The target was an exonuclease domain-containing protein from Jeotgalibacillus.

Target sequence: MNFTAIDFETANRSRNSICSVGVVEVTDGIITNEYYSLINPMQPFDAVNCGIHGIFEQDVKSAPTFSEYWPVLKGQLENKMIIAHNASFDMGVLRASLDASNHSYPMIDYGCSYILSKKAFPALQSYRLSSIASMLDIPLMHHQALDDARASAKIVLEIASRKEIATIEDLHVKMGVTAGSIFPGGYRAASGAKKRVSSKRSSYYR

Starting minibinder: MSRFSRELIRLIARERAKLILEAERRGEDVADAERYFHNFFKGMNRMTEEELAEFYREAAAALEELRRR

Backbone model:
Amino acid sequence: MNFTAIDFETANRSRNSICSVGVVEVTDGIITNEYYSLINPMQPFDAVNCGIHGIFEQDVKSAPTFSEYWPVLKGQLENKMIIAHNASFDMGVLRASLDASNHSYPMIDYGCSYILSKKAFPALQSYRLSSIASMLDIPLMHHQALDDARASAKIVLEIASRKEIATIEDLHVKMGVTAGSIFPGGYRAASGAKKRVSSKRSSYYR
Amino acid sequence: MSRFSRELIRLIARERAKLILEAERRGEDVADAERYFHNFFKGMNRMTEEELAEFYREAAAALEELRRR
């Protein structure tokens, strides 16, 4: 089981307002590396966002911009299976930030721990990160991107363990879900439907 | 554990109500607006059941208020 979990926090309603990123690498079924950075969005901070994640404008004054941090982040994400809880949000944030900084899109496949949880546990009242984490006894301590990325990784590992599935690719196949992708020139959204050979390849969120 | 204050819940609920109202005024699918809001405000992933119930009560009240003016 090899994959990388990610979480972004944003300063305001703009998808390109990243103010922190957490990255959790899973190799051979275990968490092997964790990375966290503040990001200076060079944008205002909305009170709602600050209240949710506790990051304020003064906290990011000396942090790198997204463009400055991207070479590091690209190395952590490129040519990998990336997991996020509600991944369409985080991948939309990534694409908007790449567009705003005039960076080309990397080659990324991505999955959603929200979608995977719905397939693995179909009768639950809620698939929010806190609800799934609570059910699986995964601690959620801080409103921080690293803690959320770690929880998403542990959720996927627990599903894989309970289903006795060895790889992230087989997990998607056996759960009947289609991974999304980002690539130069476009992207494809993750979905709860089985992958179809030669299905349409249009970008869903252009 | 880490609980949302009533004030923060009202603030998040008002933002949801604004998004729903804007979708209605543009003739867009309200269900898509709700999915977008949920994904956008990742803090809701951390709410307890009680906090979420309070959020939905506040969101309904905010939407009614915004529809009046």

Every structure and every effect on binding described here came from computation, not experiment.

The first trial was R16Y+A31R+N39A. Should these be adopted, the prediction went, the target would be held more tightly, so they entered the running best. Binder positions 16 and 31 made no steady contact before or after, while position 39 went from grazing target S88 and F89 to grazing T10, N49 and I52. The binder had shifted, bringing its H38 against target T10 and F89, and that repositioning may explain the gain.

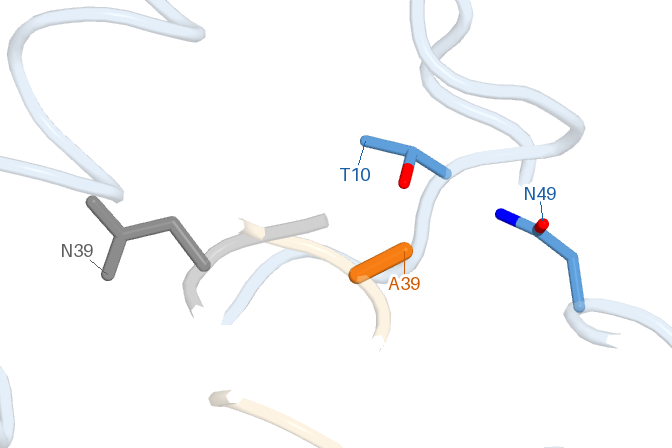
N39A near target T10 and N49, with the old binder laid onto the new pose, the old side chain gray, the new one orange and target residues blue. Throughout, dashed lines are the polar contacts of just the one model drawn; only those that persist from model to model count as bonds in the text.

With F41I+L52Y, the predicted association improved greatly, and both substitutions were kept. Binder I41 retained the phenylalanine's contact with target F89 and added N86, perhaps because a compact, branched side chain fitted better there. Binder Y52 lay against target R128 as the leucine had, offering an aromatic face of the kind arginine often stacks on. Neither was tested alone.

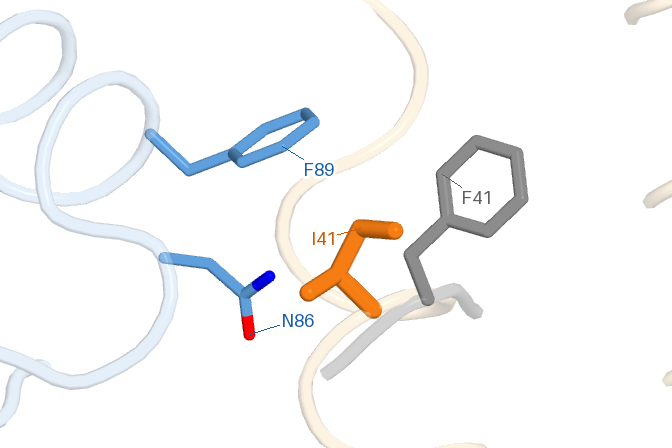
F41I with target N86 and F89.

There was reason to expect that R3Y+R31K+M47T+E49K made binding far weaker. The variant could not be placed reliably on the target. Binder R3 had rested on target H143, and binder E49 had formed a salt bridge with target R128. Lysine at 49 would face a like charge, one plausible cause among several.

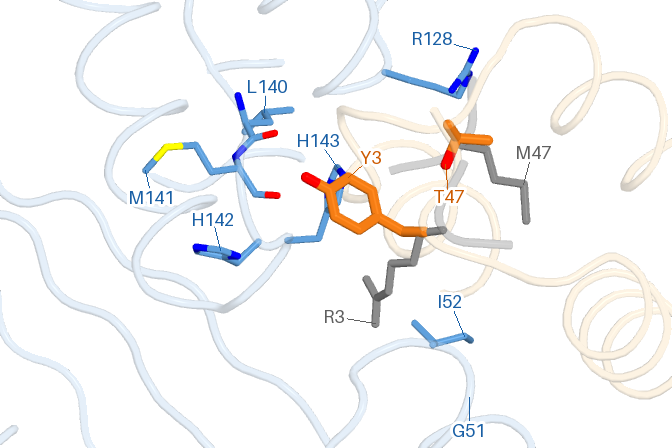
R3Y and M47T, laid onto the earlier pose, with target I52, R128, H142 and H143.

Next came A33P+M44I+N45D versus the running best: weaker, by prediction. Binder P33 gained contact with target S88 and F89, and binder D45 preserved the asparagine's bonds to target N86, L129 and S130. Binder I44, however, leaned on target R128 without the backbone hydrogen bond that methionine had made, a possible cost.

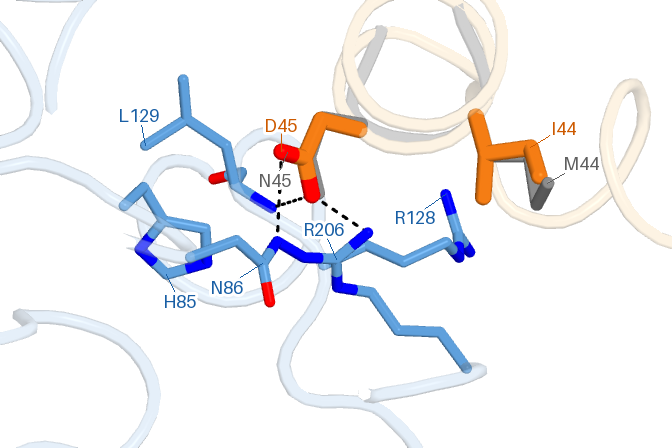
N45D and M44I with target N86, R128 and L129.

Should F4Y+E34D+F37N+E49D be adopted, the target was expected to be held more tightly, and all four were carried forward. Binder Y4 now lay on target I52 and hydrogen-bonded to its backbone. Position 34, previously almost free, formed a salt bridge with target R95 and hydrogen bonds to Y187 and the R15 backbone. Binder N37 traded the phenylalanine's contact with target F89 for hydrogen bonds to T10 and the backbone of N12 and R13, while binder D49 preserved the links to target R128 and S131. Short polar side chains apparently suited these polar surroundings, though the credit was shared.

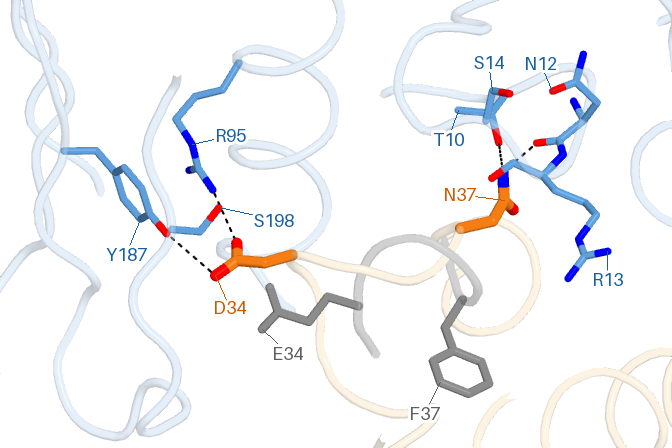
E34D and F37N, with the old binder laid onto the new pose, among target T10, N12, R13, R95 and Y187.

With E22K+D34E+A39E+K42F, the predicted association deteriorated sharply, leaving no trustworthy pose. Binder K42 had paired with target D7 and D90, which phenylalanine cannot do, and binder E22 with target R13, which lysine would repel. The larger side chains at 34 and 39 may also have fitted poorly.

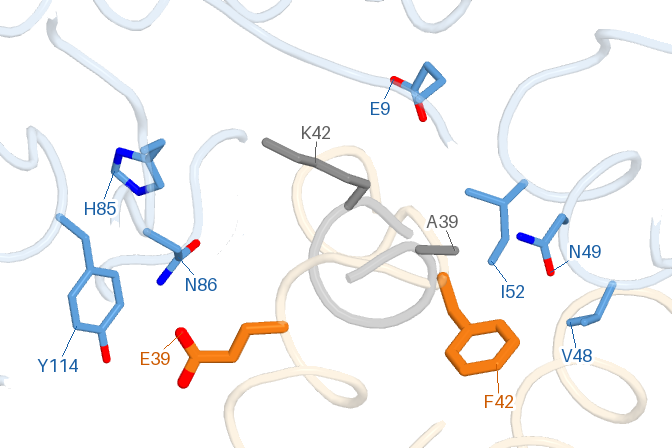
K42F and A39E, laid onto the earlier pose, with target E9, N49, I52, H85 and N86.

The calculations gave reason to expect that M44I+N45D+Y56R made binding much weaker. Binder position 44 again lost its hydrogen bond to target R128, and position 45 lost its side-chain bond to the target L129 backbone. Binder R56 merely brushed target Y205 and R206. Farther away, binder I12 and E15 came off target V48, suggesting a wider disturbance.

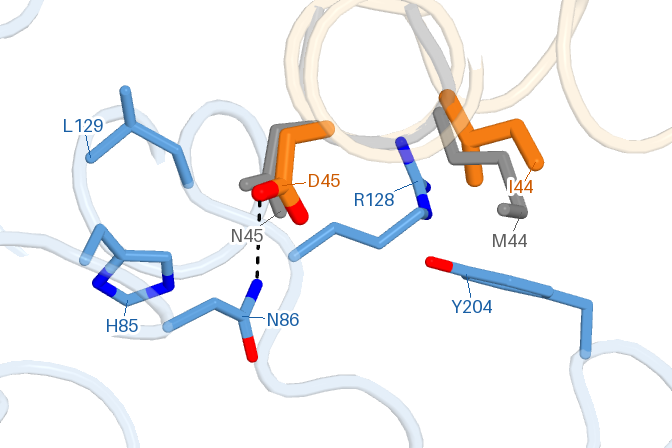
N45D and M44I with target N86, R128, L129 and Y204.

Then came E15W+L19E+N45T+M47N versus the running best: predicted to be far weaker, with no dependable pose. Threonine may have been too short to reproduce the bonds from binder N45 to target N86 and L129, and tryptophan too bulky where binder E15 had met target V48.

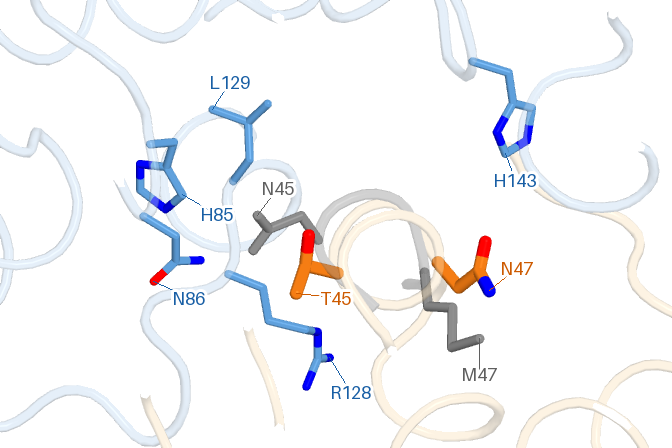
N45T and M47N with target N86, R128, L129 and H143.

Should S2L+R35E+N45Y+R46W be adopted, the modelled hold on the target would be much weaker. Again no reliable arrangement emerged. Binder S2 and R35 had hardly touched the target, so suspicion fell on the aromatics: tyrosine displaced the small, well-bonded N45, and tryptophan removed the salt bridges from binder R46 to target E9 and D148.

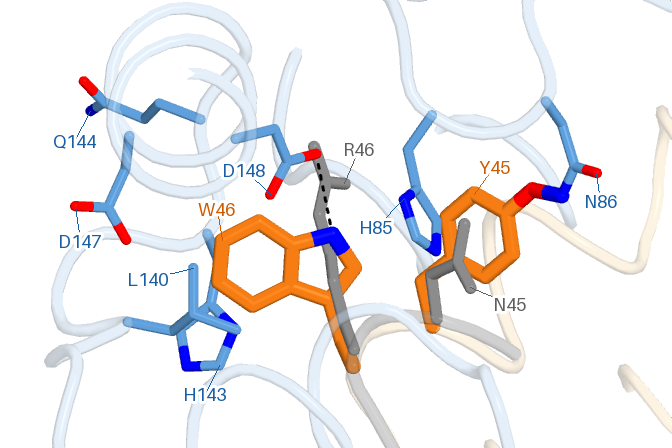
R46W and N45Y with target N86, H143, D147 and D148.

With S2D+L19K+F40K+T48M, association seemed to deteriorate badly in the model, which could not settle on a pose. Of these binder residues, only F40 had made a solid contact, against target V48. Putting a charge beside that nonpolar side chain was a likely, though unproven, problem.

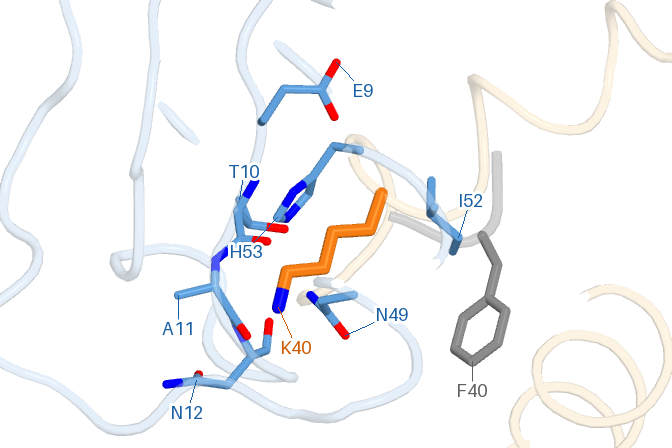
F40K, laid onto the earlier pose, with target T10, N12, N49, I52 and H53.

There was reason to expect that M1Q+R35Y+M44Y+D49Y made binding far weaker. Binder positions 1 and 35 had little contact to lose. But tyrosine at 44 gave up the backbone hydrogen bond to target R128, and tyrosine at 49 gave up both the R128 salt bridge and the bond to target S131. The binder shifted and its Y4 left target I52, so aromatic bulk seemed a poor replacement for those polar links.

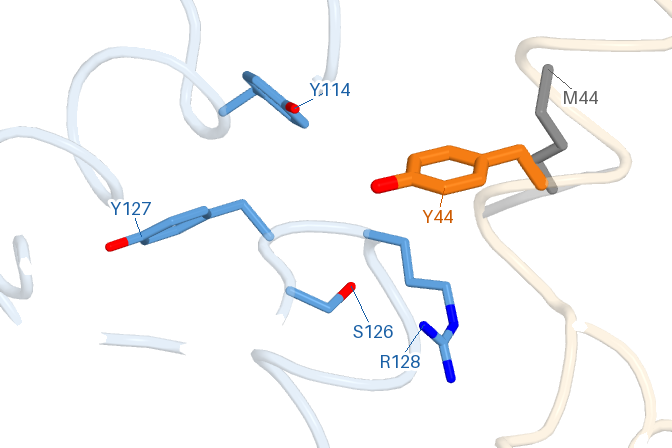
M44Y with target Y114, S126, Y127 and R128.

Set against the running best, R35N+I41V+R46T+D49Q was predicted to be much weaker. Binder position 35 stayed marginal, and V41 still met target N86 and F89. Binder T46, short and neutral, lost the salt bridges to target E9 and D148, while binder Q49 offered target R128 a hydrogen bond in place of a salt bridge. The lost charge pairs were the likeliest explanation.

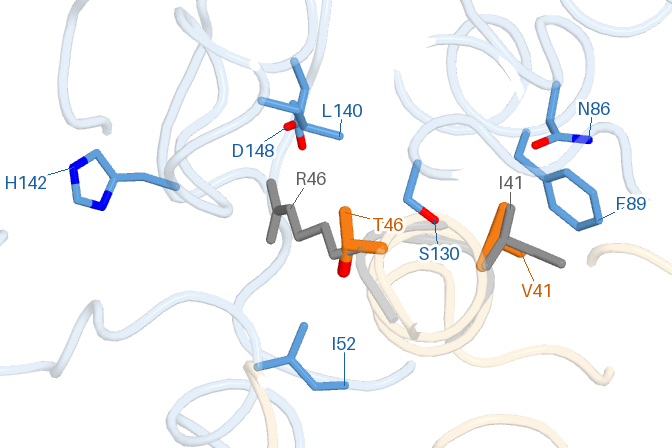
R46T and I41V with target N86, F89, S130 and D148.

Should F40V+N45D+Y56R be adopted, the target was predicted to be held far more weakly. Binder D45 kept the same target partners, and R56 found no steady one. The smaller V40 no longer reached target V48, and binder I12 and Y4 lost their contacts with target V48 and I52, respectively. The phenylalanine may have been supporting that whole nonpolar patch.

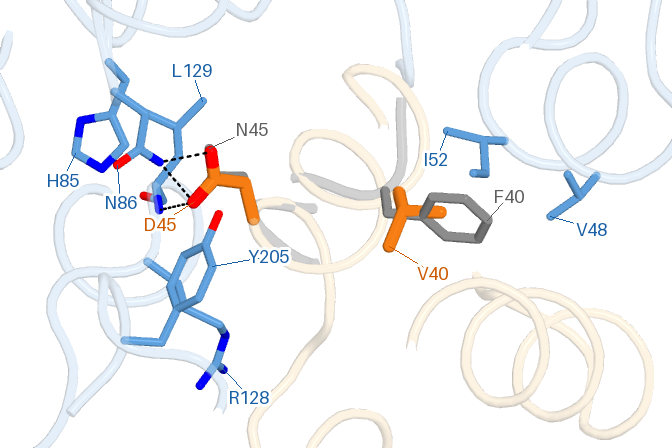
N45D and F40V with target V48, I52, N86 and L129.

With A33P+N45D+A60E, the predicted association seemed to hold, and the running best stayed unchanged. Binder P33 touched target S88 and F89 as alanine had. Binder D45 exchanged its hydrogen bond to target N86 for one to Y205, and binder E60 gained one to target Y204. Aspartate at 45 could thus be tolerated, though the new contacts may have offset a cost.

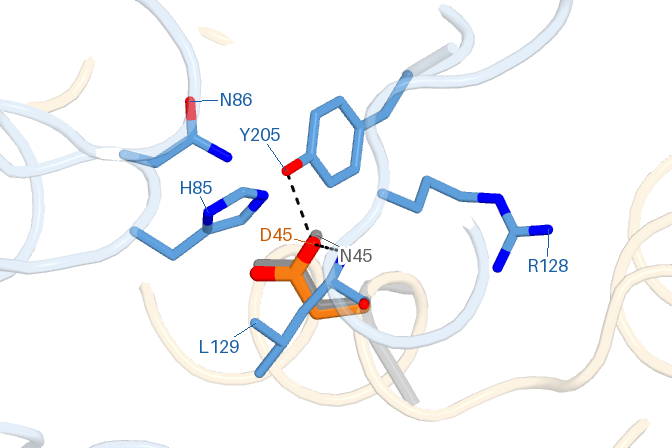
N45D with target N86, R128, L129 and Y205.

There was reason to expect that M44I+N45D made binding much weaker. Binder D45 kept the asparagine's contacts, but I44 lost the bond to target R128, and binder N37 let go of the backbone of target N12 and R13. Isoleucine branches close to the backbone and may have disturbed how the binder's second helix sat.

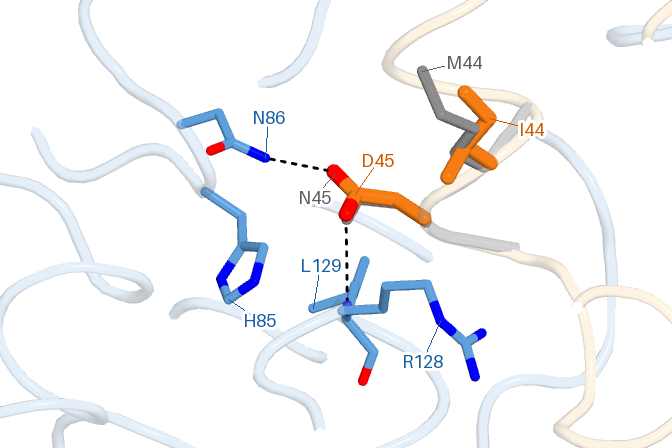
N45D and M44I with target H85, N86, R128 and L129.

Then came D32Q+N37L+H38M+K42M versus the running best: far weaker by prediction, and without a credible pose. Binder D32 had no steady partner, but N37 had hydrogen-bonded to target T10, N12 and R13, H38 had nestled among target F8, E9, T10, F89, D90 and V93, and K42 had paired with target D7 and D90. Nonpolar replacements presumably left much of this polar site unsatisfied.

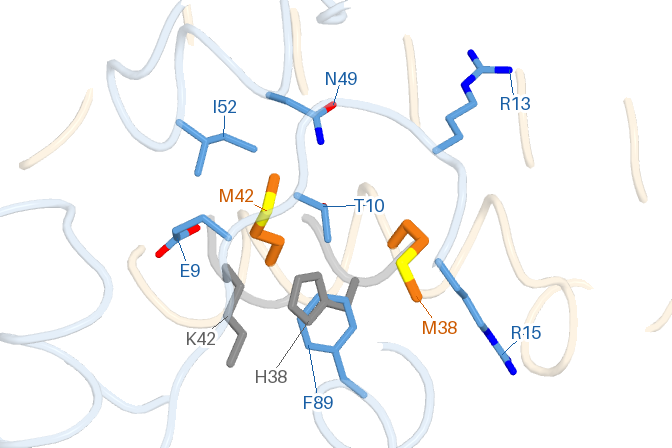
H38M and K42M with target E9, T10, R13 and F89.

Should M44I+Y56R be adopted, the target was expected to be held more weakly. Here binder I44 kept the backbone bond to target R128, so losing that bond could not explain every setback with isoleucine. Binder R56 made no steady contact, while binder D34 lost its links to target R15 and R95, a distant effect that the local contacts did not explain. Adding N45D to this pair had given a larger predicted loss.

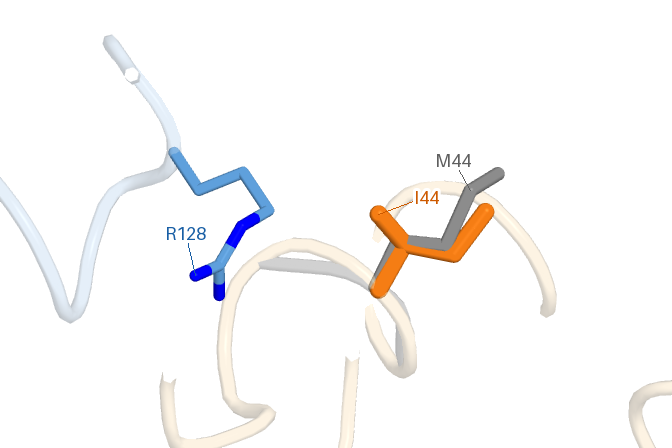
M44I with target R128.

The best design overall came from the fifth trial. It carried F4Y+R16Y+A31R+E34D+F37N+N39A+F41I+E49D+L52Y, had a confidently modelled interface, and was predicted to bind far better than the start.

Final sequence: MSRYSRELIRLIAREYAKLILEAERRGEDVRDADRYNHAFIKGMNRMTDEEYAEFYREAAAALEELRRR

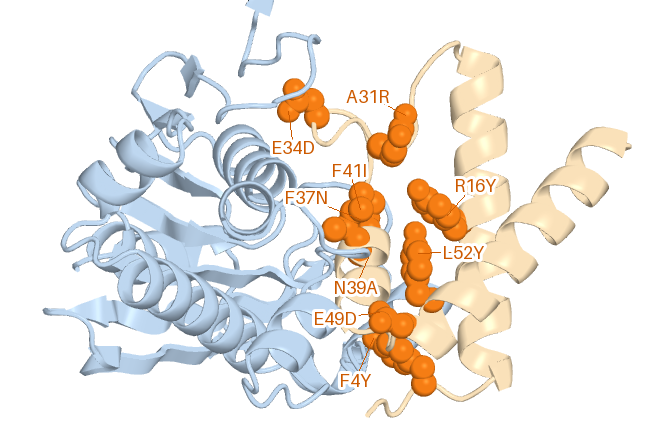
The whole final complex, with the target pale blue, the binder pale orange and the side chains that differ from the start as orange spheres.

Since substitutions always came in groups, the lessons for individual positions remained inferences. The predictions favored complementary charges: binder K42 against target D7 and D90, binder R46 against target E9 and D148, and acids at binder 22, 34 and 49 against target R13, R95 and R128, respectively. They favored compact hydrogen-bonding side chains at binder N37 and H38, around target T10, and at N45, beside target N86, L129 and S130. Packing came from binder Y4, I12 and F40 on the target's V48 and I52 patch, I41 on target N86 and F89, and Y52 on target R128.

The predictions disfavored combinations that neutralized or reversed those charges, made positions 37 and 38 nonpolar, shrank or charged F40, or put threonine or tyrosine at 45. Methionine looked the safest choice at 44, where every variant carrying isoleucine or tyrosine was predicted to bind more weakly.